# A nanobody against a bacterial NifU family protein

The target, a SUF system NifU family Fe-S cluster assembly protein: MDKLQGGSFGGVDDLYREVILDHFKSPHNKGKLKNANTHSEGVNPLCGDQISVMLLIENDSIKEVKFEGHGCAISQSAASMMTDVIKGRLIKDVKELSATFKKIFGIEDPEYTTTAPLDEIGDAVALEGVRKYPVRIKCALLSWNTLLESIKNHEKKEGSL

The starting nanobody: QVQLVESGGGSVQAGGSLRLSCAASGSTSSIFAYGWFRQAPGKEREGVAALYRDNGGTYYANSVKGRFTVSLDNAKNTVYLQMNSLKPEDTALYYCAATDDIFALPYDPEDYDYWGQGTQVTVSA

Structure prediction before any mutation:
Amino acid sequence: MDKLQGGSFGGVDDLYREVILDHFKSPHNKGKLKNANTHSEGVNPLCGDQISVMLLIENDSIKEVKFEGHGCAISQSAASMMTDVIKGRLIKDVKELSATFKKIFGIEDPEYTTTAPLDEIGDAVALEGVRKYPVRIKCALLSWNTLLESIKNHEKKEGSL
Amino acid sequence: QVQLVESGGGSVQAGGSLRLSCAASGSTSSIFAYGWFRQAPGKEREGVAALYRDNGGTYYANSVKGRFTVSLDNAKNTVYLQMNSLKPEDTALYYCAATDDIFALPYDPEDYDYWGQGTQVTVSA
């Protein structure tokens, strides 16, 4: 933890800030997904954030992902980063990645194990500095929680069939 | 630098409406968010509403949600606060504020760098 204690990433913190800004200003995979077979919407009223996640899930894999939304830079950049991480992955692996992402904020996921290595969350590691600001952690988690809800919606439909 | 000038304050009876305006000038293209704040006598300045300039997202305090609407006219660089169903508890000096900090919390006055002079809103019973 000494390596991660507040503000200790001087020049590295500036680089992470640039990564966040790039994802906010030029988001990846933002838009509508016309062939989506599951979706969900999440809100964070503390920052006025709204995110919609649309997925095409086939053979237990996320084949395509898009998001839409508005709000603070943390929520929008986190959504952009998330879509890069999850595209093409098995749902099982995505659930483990979500637990790994939560763990950078000191949050243990009650449902999913943290077996995925940290280097598999890609640019999302740039959000680690948010852990110092508990209110902003909710902004960072919004996209991942919305993703998990869209996966649960899909699993409910499969279970009904 | 950014200058902010509020207008539209005044006196109104409970249940009434007012629209506040905030004209922004200067380096407005750098602004990430506009905020409306208020301060009643003897109370701390509190965030009321905010708008993210680039994506149109909004924030509202629970006490005003559903009654107040924040909006932006980009062509005029003017932010509005439409206040409906006003209550005596809404009586305060209202401030317009702006920040270029993408990490700013919408309700935290310490995260805003530019401030207007304030406009008084008085709501009588």
């Amino acid at each position: 933890m000494d390596k991660l204690q507040g503000g200790s990433f001087g020049g590295v913190d500036d680089l992470y800030r640039e990564v966040i800004l790039d994802h906010f200003k030029s988001p990846h995979n933002k838009g509508k997904l016309k062939n989506a077979n599951t979706h969900s919407e999440g809100v964070n009223p503390l920052c006025g954030d709204q995110i919609s996640v649309m997925l095409l899930i086939e053979n237990d894999s996320i084949k395509e992902v898009k998001f839409e939304g508005h709000g603070c830079a943390i929520s929008q950049s986190a959504a952009s980063m998330m879509t890069d991480v999850i595209k093409g992955r098995l749902i099982k692996d995505v659930k483990e990645l979500s637990a790994t992402f939560k763990k950078i904020f000191g949050i243990e996921d009650p449902e999913y194990t943290t077996t995925a290595p940290l280097d598999e969350i890609g640019d999302a590691v740039a959000l680690e500095g948010v852990r110092k600001y508990p209110v902003r952690i909710k902004c960072a988690l919004l996209s991942w929680n919305t993703l998990l809800e869209s996966i649960k919606n899909h699993e409910k439909k499969e279970g009904s069939l | 630098q950014v200058q902010l000038v509020e207008s539209g304050g005044g006196s109104v009876q409970a249940g009434g409406s007012l629209r506040l305006s905030c004209a922004a000038s200067g380096s407005t293209s750098s602004i990430f968010a506009y905020g409306w704040f208020r301060q009643a006598p003897g109370k701390e300045r509190e965030g009321v509403a905010a708008l993210y300039r680039d994506n149109g997202g909004t924030y509202y305090a629970n006490s005003v949600k559903g009654r107040f609407t924040v909006s932006l006219d980009n062509a005029k660089n003017t932010v509005y606060l439409q206040m409906n169903s006003l209550k005596p508890e809404d009586t305060a000096l209202y401030y317009c504020a702006a920040t270029d900090d993408i990490f700013a919390l919408p309700y935290d006055p310490e995260d805003y760098d530019y401030w207007g002079q304030g406009t008084q809103v008085t709501v009588s019973a």

The site combined target loops bearing L46, C47, G71 and C72 with helices presenting hydrophobic side chains, such as I20, L21, F24 and I74, and the basic R17, K25 and R136. Initially, the binder's CDR2 lay against those loops, CDR3 reached the helices, and CDR1 contributed F32.

All structures and changes in binding were computed, and none was checked by experiment. Numbering is sequential along each chain rather than by an antibody scheme, and every mutation belongs to the binder.

## CDR2 and CDR3 around the cysteine loops

The first candidate, G57→S in CDR2, ranked worse than the starting design. The glycine had only grazed target H70 and G71, and the model could not place the variant reliably, so the contacts offered no explanation.

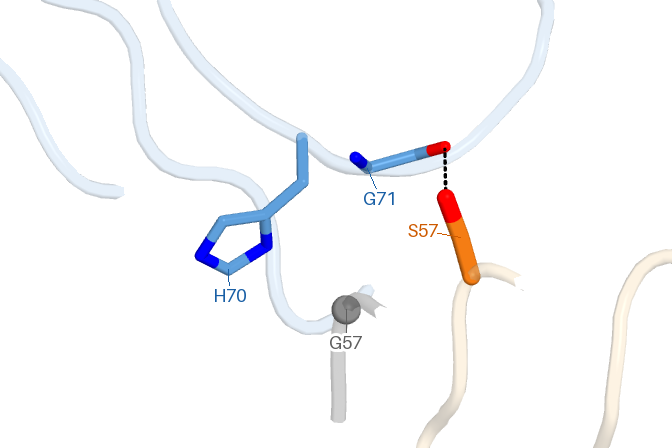
G57→S near target H70 and G71, with the old side chain in gray, the new one in orange and target residues in blue. The close-ups each come from a single predicted structure, whose polar contacts are dashed; the text goes by what most predictions agree on, which may be fewer bonds.

Combining G57→A with A104→H and D111→Q in CDR3 was predicted to be strongly deleterious. A104 had brushed target R136, while D111 had formed a salt bridge with it. No dependable pose emerged. Losing that charge pair was a plausible cost, though the mutations could not be separated.

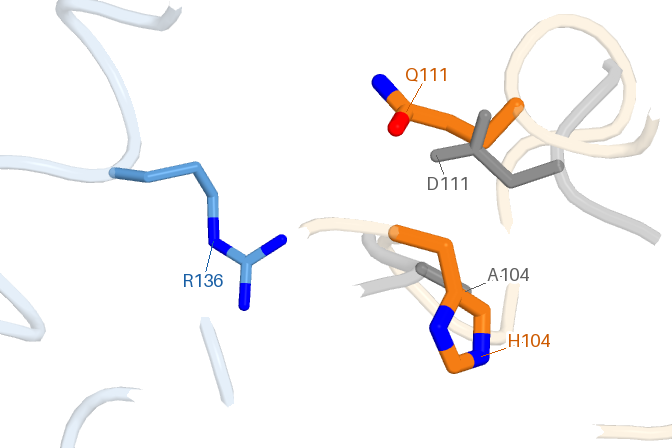
A104→H and D111→Q beside target R136.

Y52→V, in CDR2, was computed to be unfavorable. The tyrosine had packed against target G71 and C72 and hydrogen-bonded to the backbone of C47. The new pose was uncertain, but a short valine probably could not replace the ring's reach or polar tip.

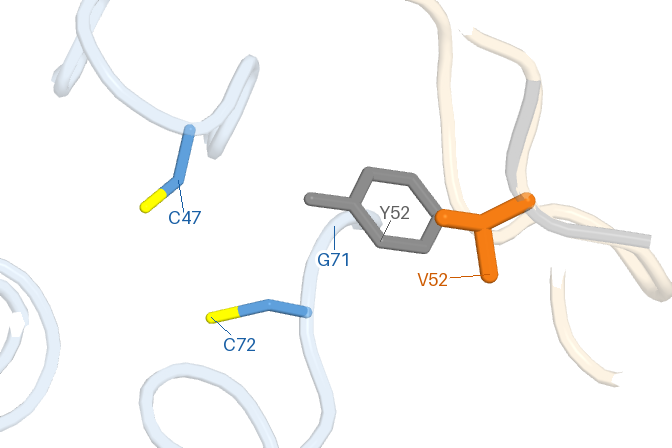
Y52→V with target C47, G71 and C72, the variant laid onto the earlier pose.

A candidate carrying A104→T and L105→Y was less likely to bind, by the model. Both original residues had lain against target R136, the alanine only lightly. Larger side chains may have crowded the arginine, although no trustworthy structure was available to show it.

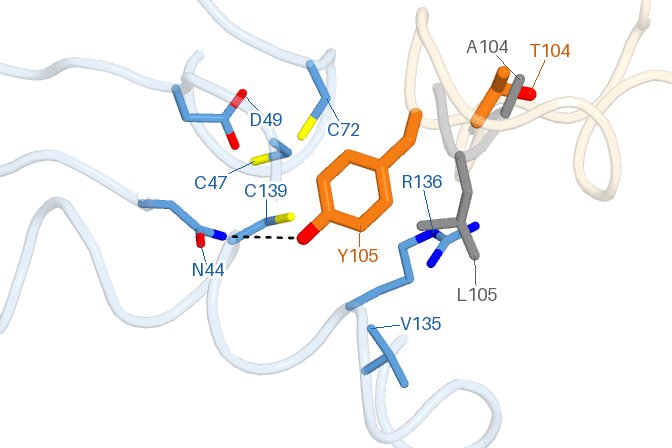
A104→T and L105→Y among target residues including C47, V135 and R136.

Y52→S with L105→I ranked far worse. Serine removed the ring that had rested on target G71 and C72, while isoleucine moved a branch closer to the backbone beside target R136. Either could have disturbed packing, and the binder's position was left unresolved.

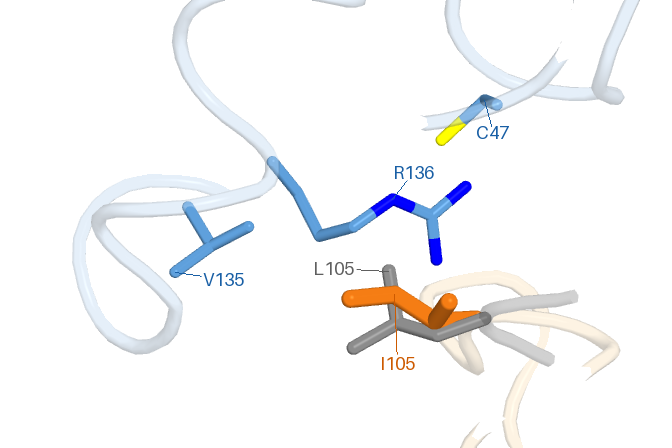
L105→I near target C47, V135 and R136.

The pair N55→D and P106→S was expected to give a much weaker binder. N55 had touched target H70 and hydrogen-bonded to the G71 backbone, and P106 had rested on target C47. Aspartate lacks asparagine's side-chain donor, and serine lacks proline's rigidity. With no credible pose, both remained possible causes.

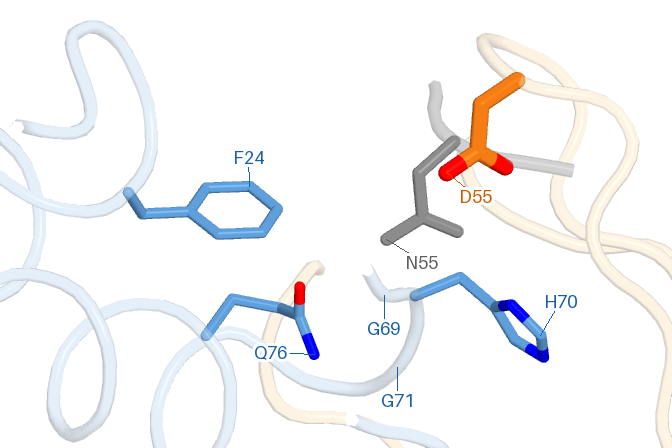
N55→D near target F24, H70 and G71.

On its own, Y52→N was computed to be highly unfavorable, and the complex could not be modelled with confidence. Asparagine can form hydrogen bonds, but it presumably could not reach the backbone of target C47 while covering G71 and C72. Like valine, it suggested that this position needed a large side chain.

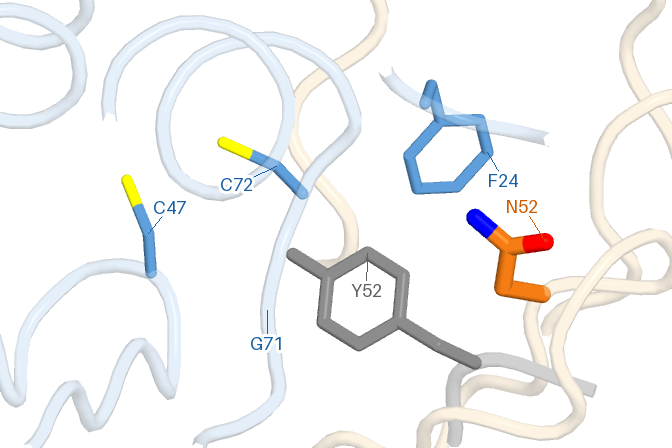
Y52→N with target F24, C47, G71 and C72.

The next candidate combined Y52→F, D101→E and P106→T, and it ranked far worse. It dropped the tyrosine hydroxyl near target C47, lengthened the acid paired with target R17, and replaced the proline. No reliable pose resulted, and with these changes bundled, the hydroxyl's own value remained unknown.

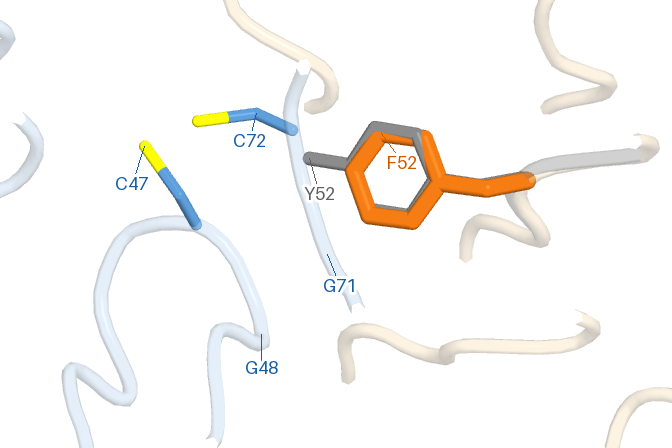
Y52→F with target C47, G71 and C72, the variant laid onto the earlier pose.

F32→V in CDR1, together with N55→S, was predicted to be deleterious. F32 had covered target F24, C72 and A73, and N55 had bonded to the target's G71 backbone. Both side chains shrank, but the placement was too uncertain to say which change mattered.

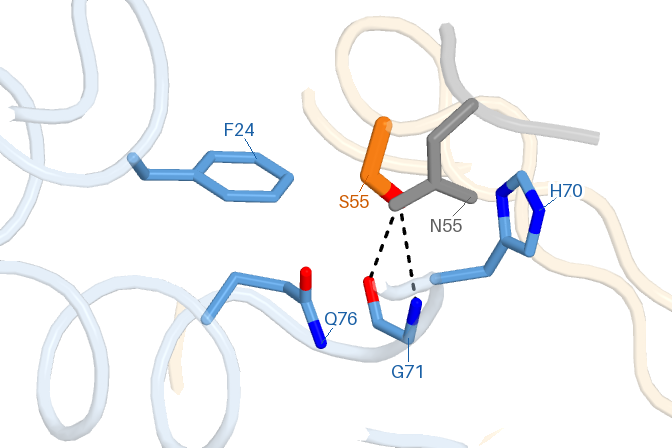
N55→S near target F24, H70 and G71.

## Position 103 and the helical face

F103→D ranked worse. This CDR3 phenylalanine had lain against target R17, I20 and I74, with its backbone hydrogen-bonded to R136. The variant had no convincing pose. Despite the nearby arginines, a small charged group probably suited this largely hydrophobic patch poorly.

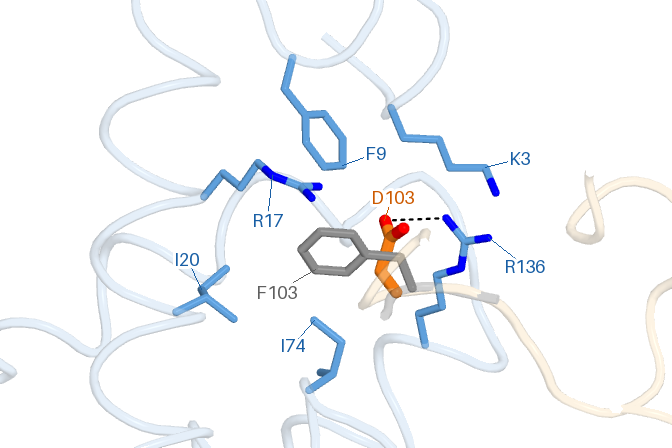
F103→D among target residues including R17, I20, I74 and R136.

N55→Y, Y59→V and F103→I together were predicted to be neutral. The binder shifted: Y55 met target K25, and V59 touched target G71, whereas Y59 had covered L46 and C47. I103 packed on target I74, V130 and R136 and kept its backbone hydrogen bond. Binder Y52 lost its bond to C47 but gained target F24, and D101 paired with target R136. Gains and losses apparently balanced, and the starting sequence remained the working design.

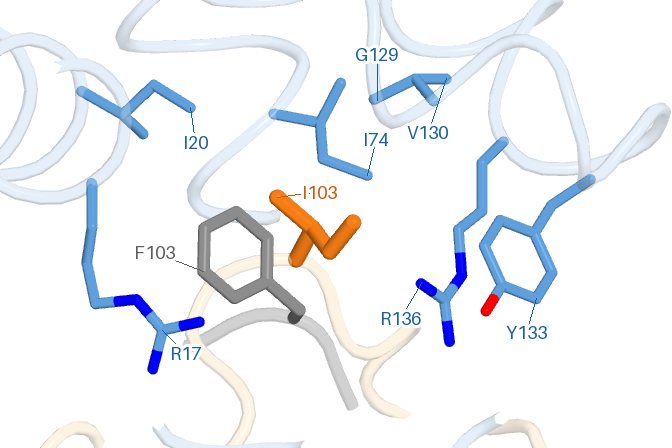
F103→I with target residues including I74, V130 and R136.

A candidate with F32→V and F103→Y ranked better and became the working design. V32 retained only the contact with target F24. Y103 kept target I74 and the backbone bond to R136, while exchanging R17 and I20 for packing against V130, Y133 and R136. Binder D101 lost its salt bridge to target R17. An aromatic ring with a polar tip plausibly suited this mix of hydrophobic and polar neighbors, but neither mutation was tested alone.

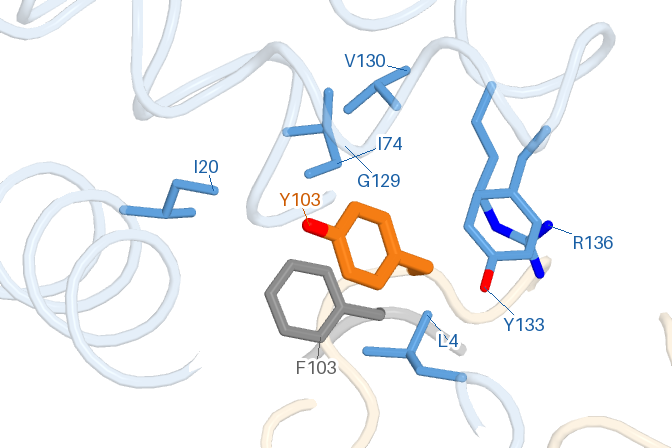
F103→Y with target residues including I74, V130, Y133 and R136.

## Position 106 beside target C47

A33→L, P106→Q and D108→I made a candidate less likely to bind than the working design, by the model. Positions 33 and 108 had no persistent target contact before or after. Q106 lay on target C72, whereas proline had lain on C47. Binder Y52 and N55 gained target F24 but lost, respectively, the C47 hydrogen bond and the H70 contact. That exchange may have contributed to the decline.

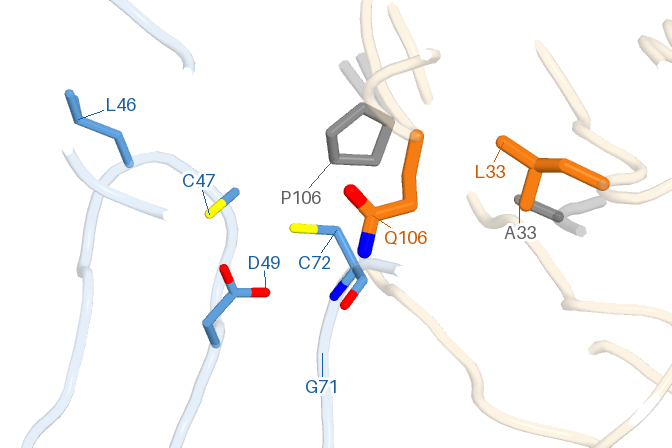
P106→Q and A33→L, with target residues including C47, G71 and C72.

N55→D, Y103→F and P106→E were computed to be strongly unfavorable together, and the model settled on no clear pose. Acids replaced the residues facing target G71 and C47, and the ring beside target V130 and Y133 lost its hydroxyl. The added charges may have been hard to accommodate, but no single cause was established.

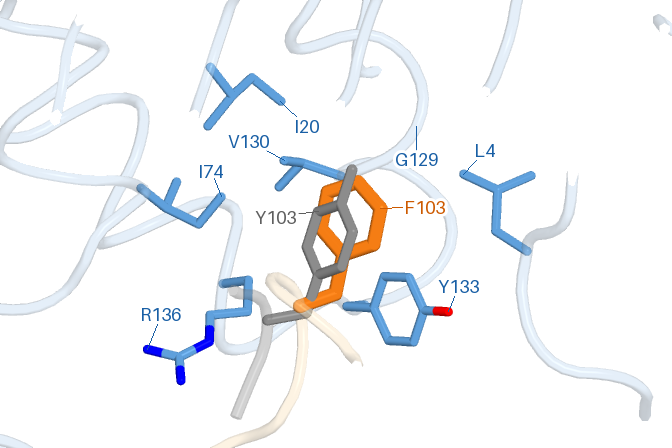
Y103→F near target I74, V130, Y133 and R136.

P106→Q alone ranked far worse. Proline's packing on target C47 gave way to glancing contacts with C47, D49, G71, C72 and R136. The binder shifted, and its Y52 lost the C47 bond and G71 contact while gaining target F24. Proline's compact ring had probably helped hold CDR3 in shape. The decline had been milder when A33→L and D108→I accompanied this mutation, hinting that one or both compensated.

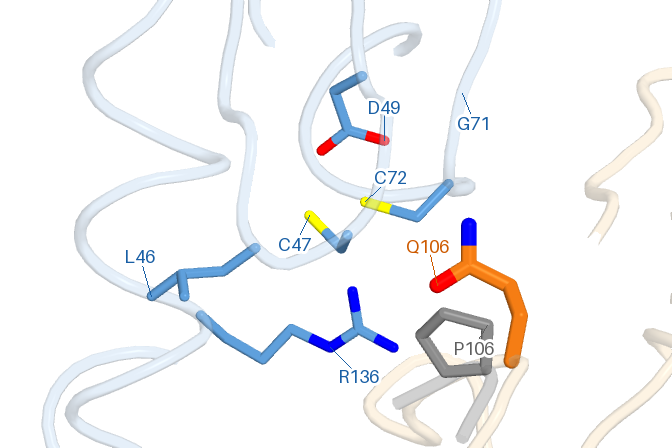
P106→Q among target residues including C47, D49, C72 and R136.

## CDR2, CDR1 and the surface around target F24

D54→V, G57→N and D108→I were predicted to be beneficial, and all were carried forward. D54 had touched target F24 and formed a salt bridge with K25, whereas V54 packed on target L21 and F24. N57 also reached F24, leaving the glycine's faint contacts with H70 and G71 behind. I108 made no lasting target contact.

Binder Y52 traded target C47 and G71 for F24 and a hydrogen bond to the A73 backbone. The backbone of binder S30 bonded to target R17, and binder R53 no longer sat close to the like-charged target K25. Covering the hydrophobic helix may have outweighed the lost salt bridge, although credit belonged to the set.

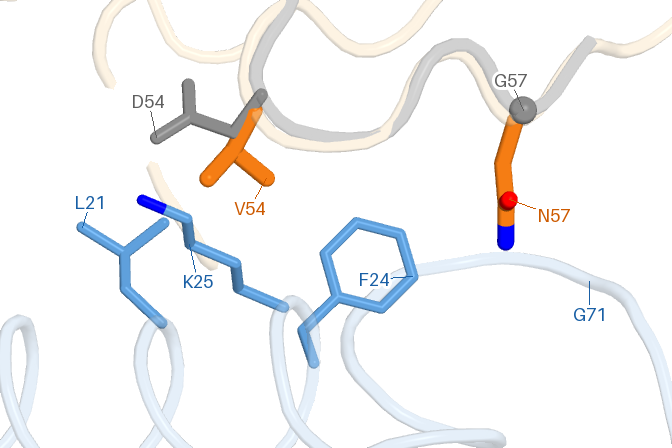
D54→V and G57→N with target L21, F24, K25 and G71, the old binder laid onto the new pose.

With A33→L alone, in CDR1, the model expected a stronger binder, and the mutation was kept. Neither alanine nor leucine held a contact with the target, but binder I102 gained packing against target A73. The effect was probably indirect, perhaps through leucine supporting CDR3 from within the nanobody. Its earlier appearance in a lower-ranked combination had said little about its own worth.

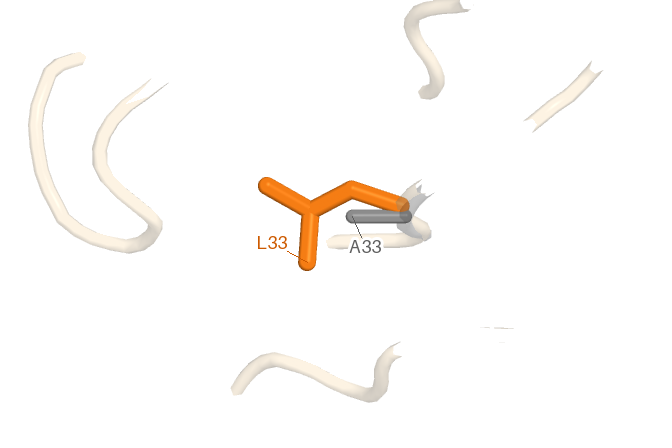
A33→L, with no target residue close enough to be drawn.

## The interface as a whole

That candidate was the best overall. It carried F32→V, A33→L, D54→V, G57→N, F103→Y and D108→I, ranked far better than the start, and had a confidently predicted interface.

The final sequence: QVQLVESGGGSVQAGGSLRLSCAASGSTSSIVLYGWFRQAPGKEREGVAALYRVNGNTYYANSVKGRFTVSLDNAKNTVYLQMNSLKPEDTALYYCAATDDIYALPYIPEDYDYWGQGTQVTVSA

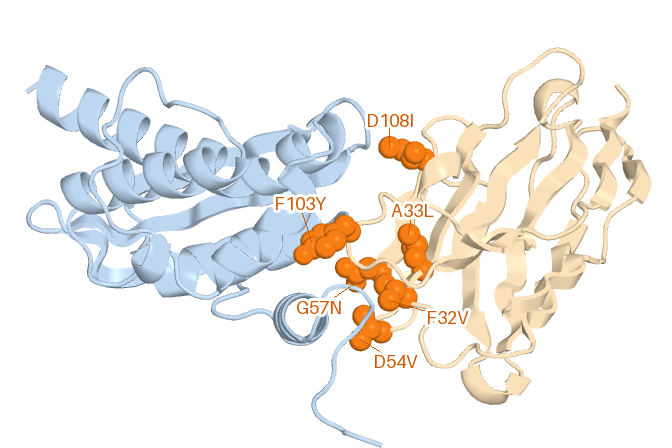
The final complex, with the target pale blue, the binder pale orange and side chains that differ from the start as orange spheres.

The predictions favored gathering CDR2 around target F24. Binder Y52 supplied a large ring and a hydrogen bond to the target's A73 backbone, hydrophobic V54 covered L21, F24 and K25, and the neutral amides N55 and N57 lay against F24, with N55 bonding to its backbone.

In CDR3, they favored hydrophobic I102 against target I20, L21 and A73, and L105 against target C72, V135, R136 and C139. Position 103 suited a bulky, uncharged side chain, with the final tyrosine spanning target I20, I74 and V130 and bonding to the A126 backbone. Target R136 was held by the binder's acidic D101 and D111 and the backbone of Y103, while binder Y59 and Y107 covered target C47. Away from the contacts, leucine was preferred to alanine at 33.

The clearest changes to avoid, by these predictions, were shrinking Y52, putting an acid at 103, adding serine alone at 57, and replacing P106 with glutamine. Aspartate at 55, substitutions of L105 and loss of the charge at 111 also accompanied poorer rankings, but only in combinations, so the case against each was less certain.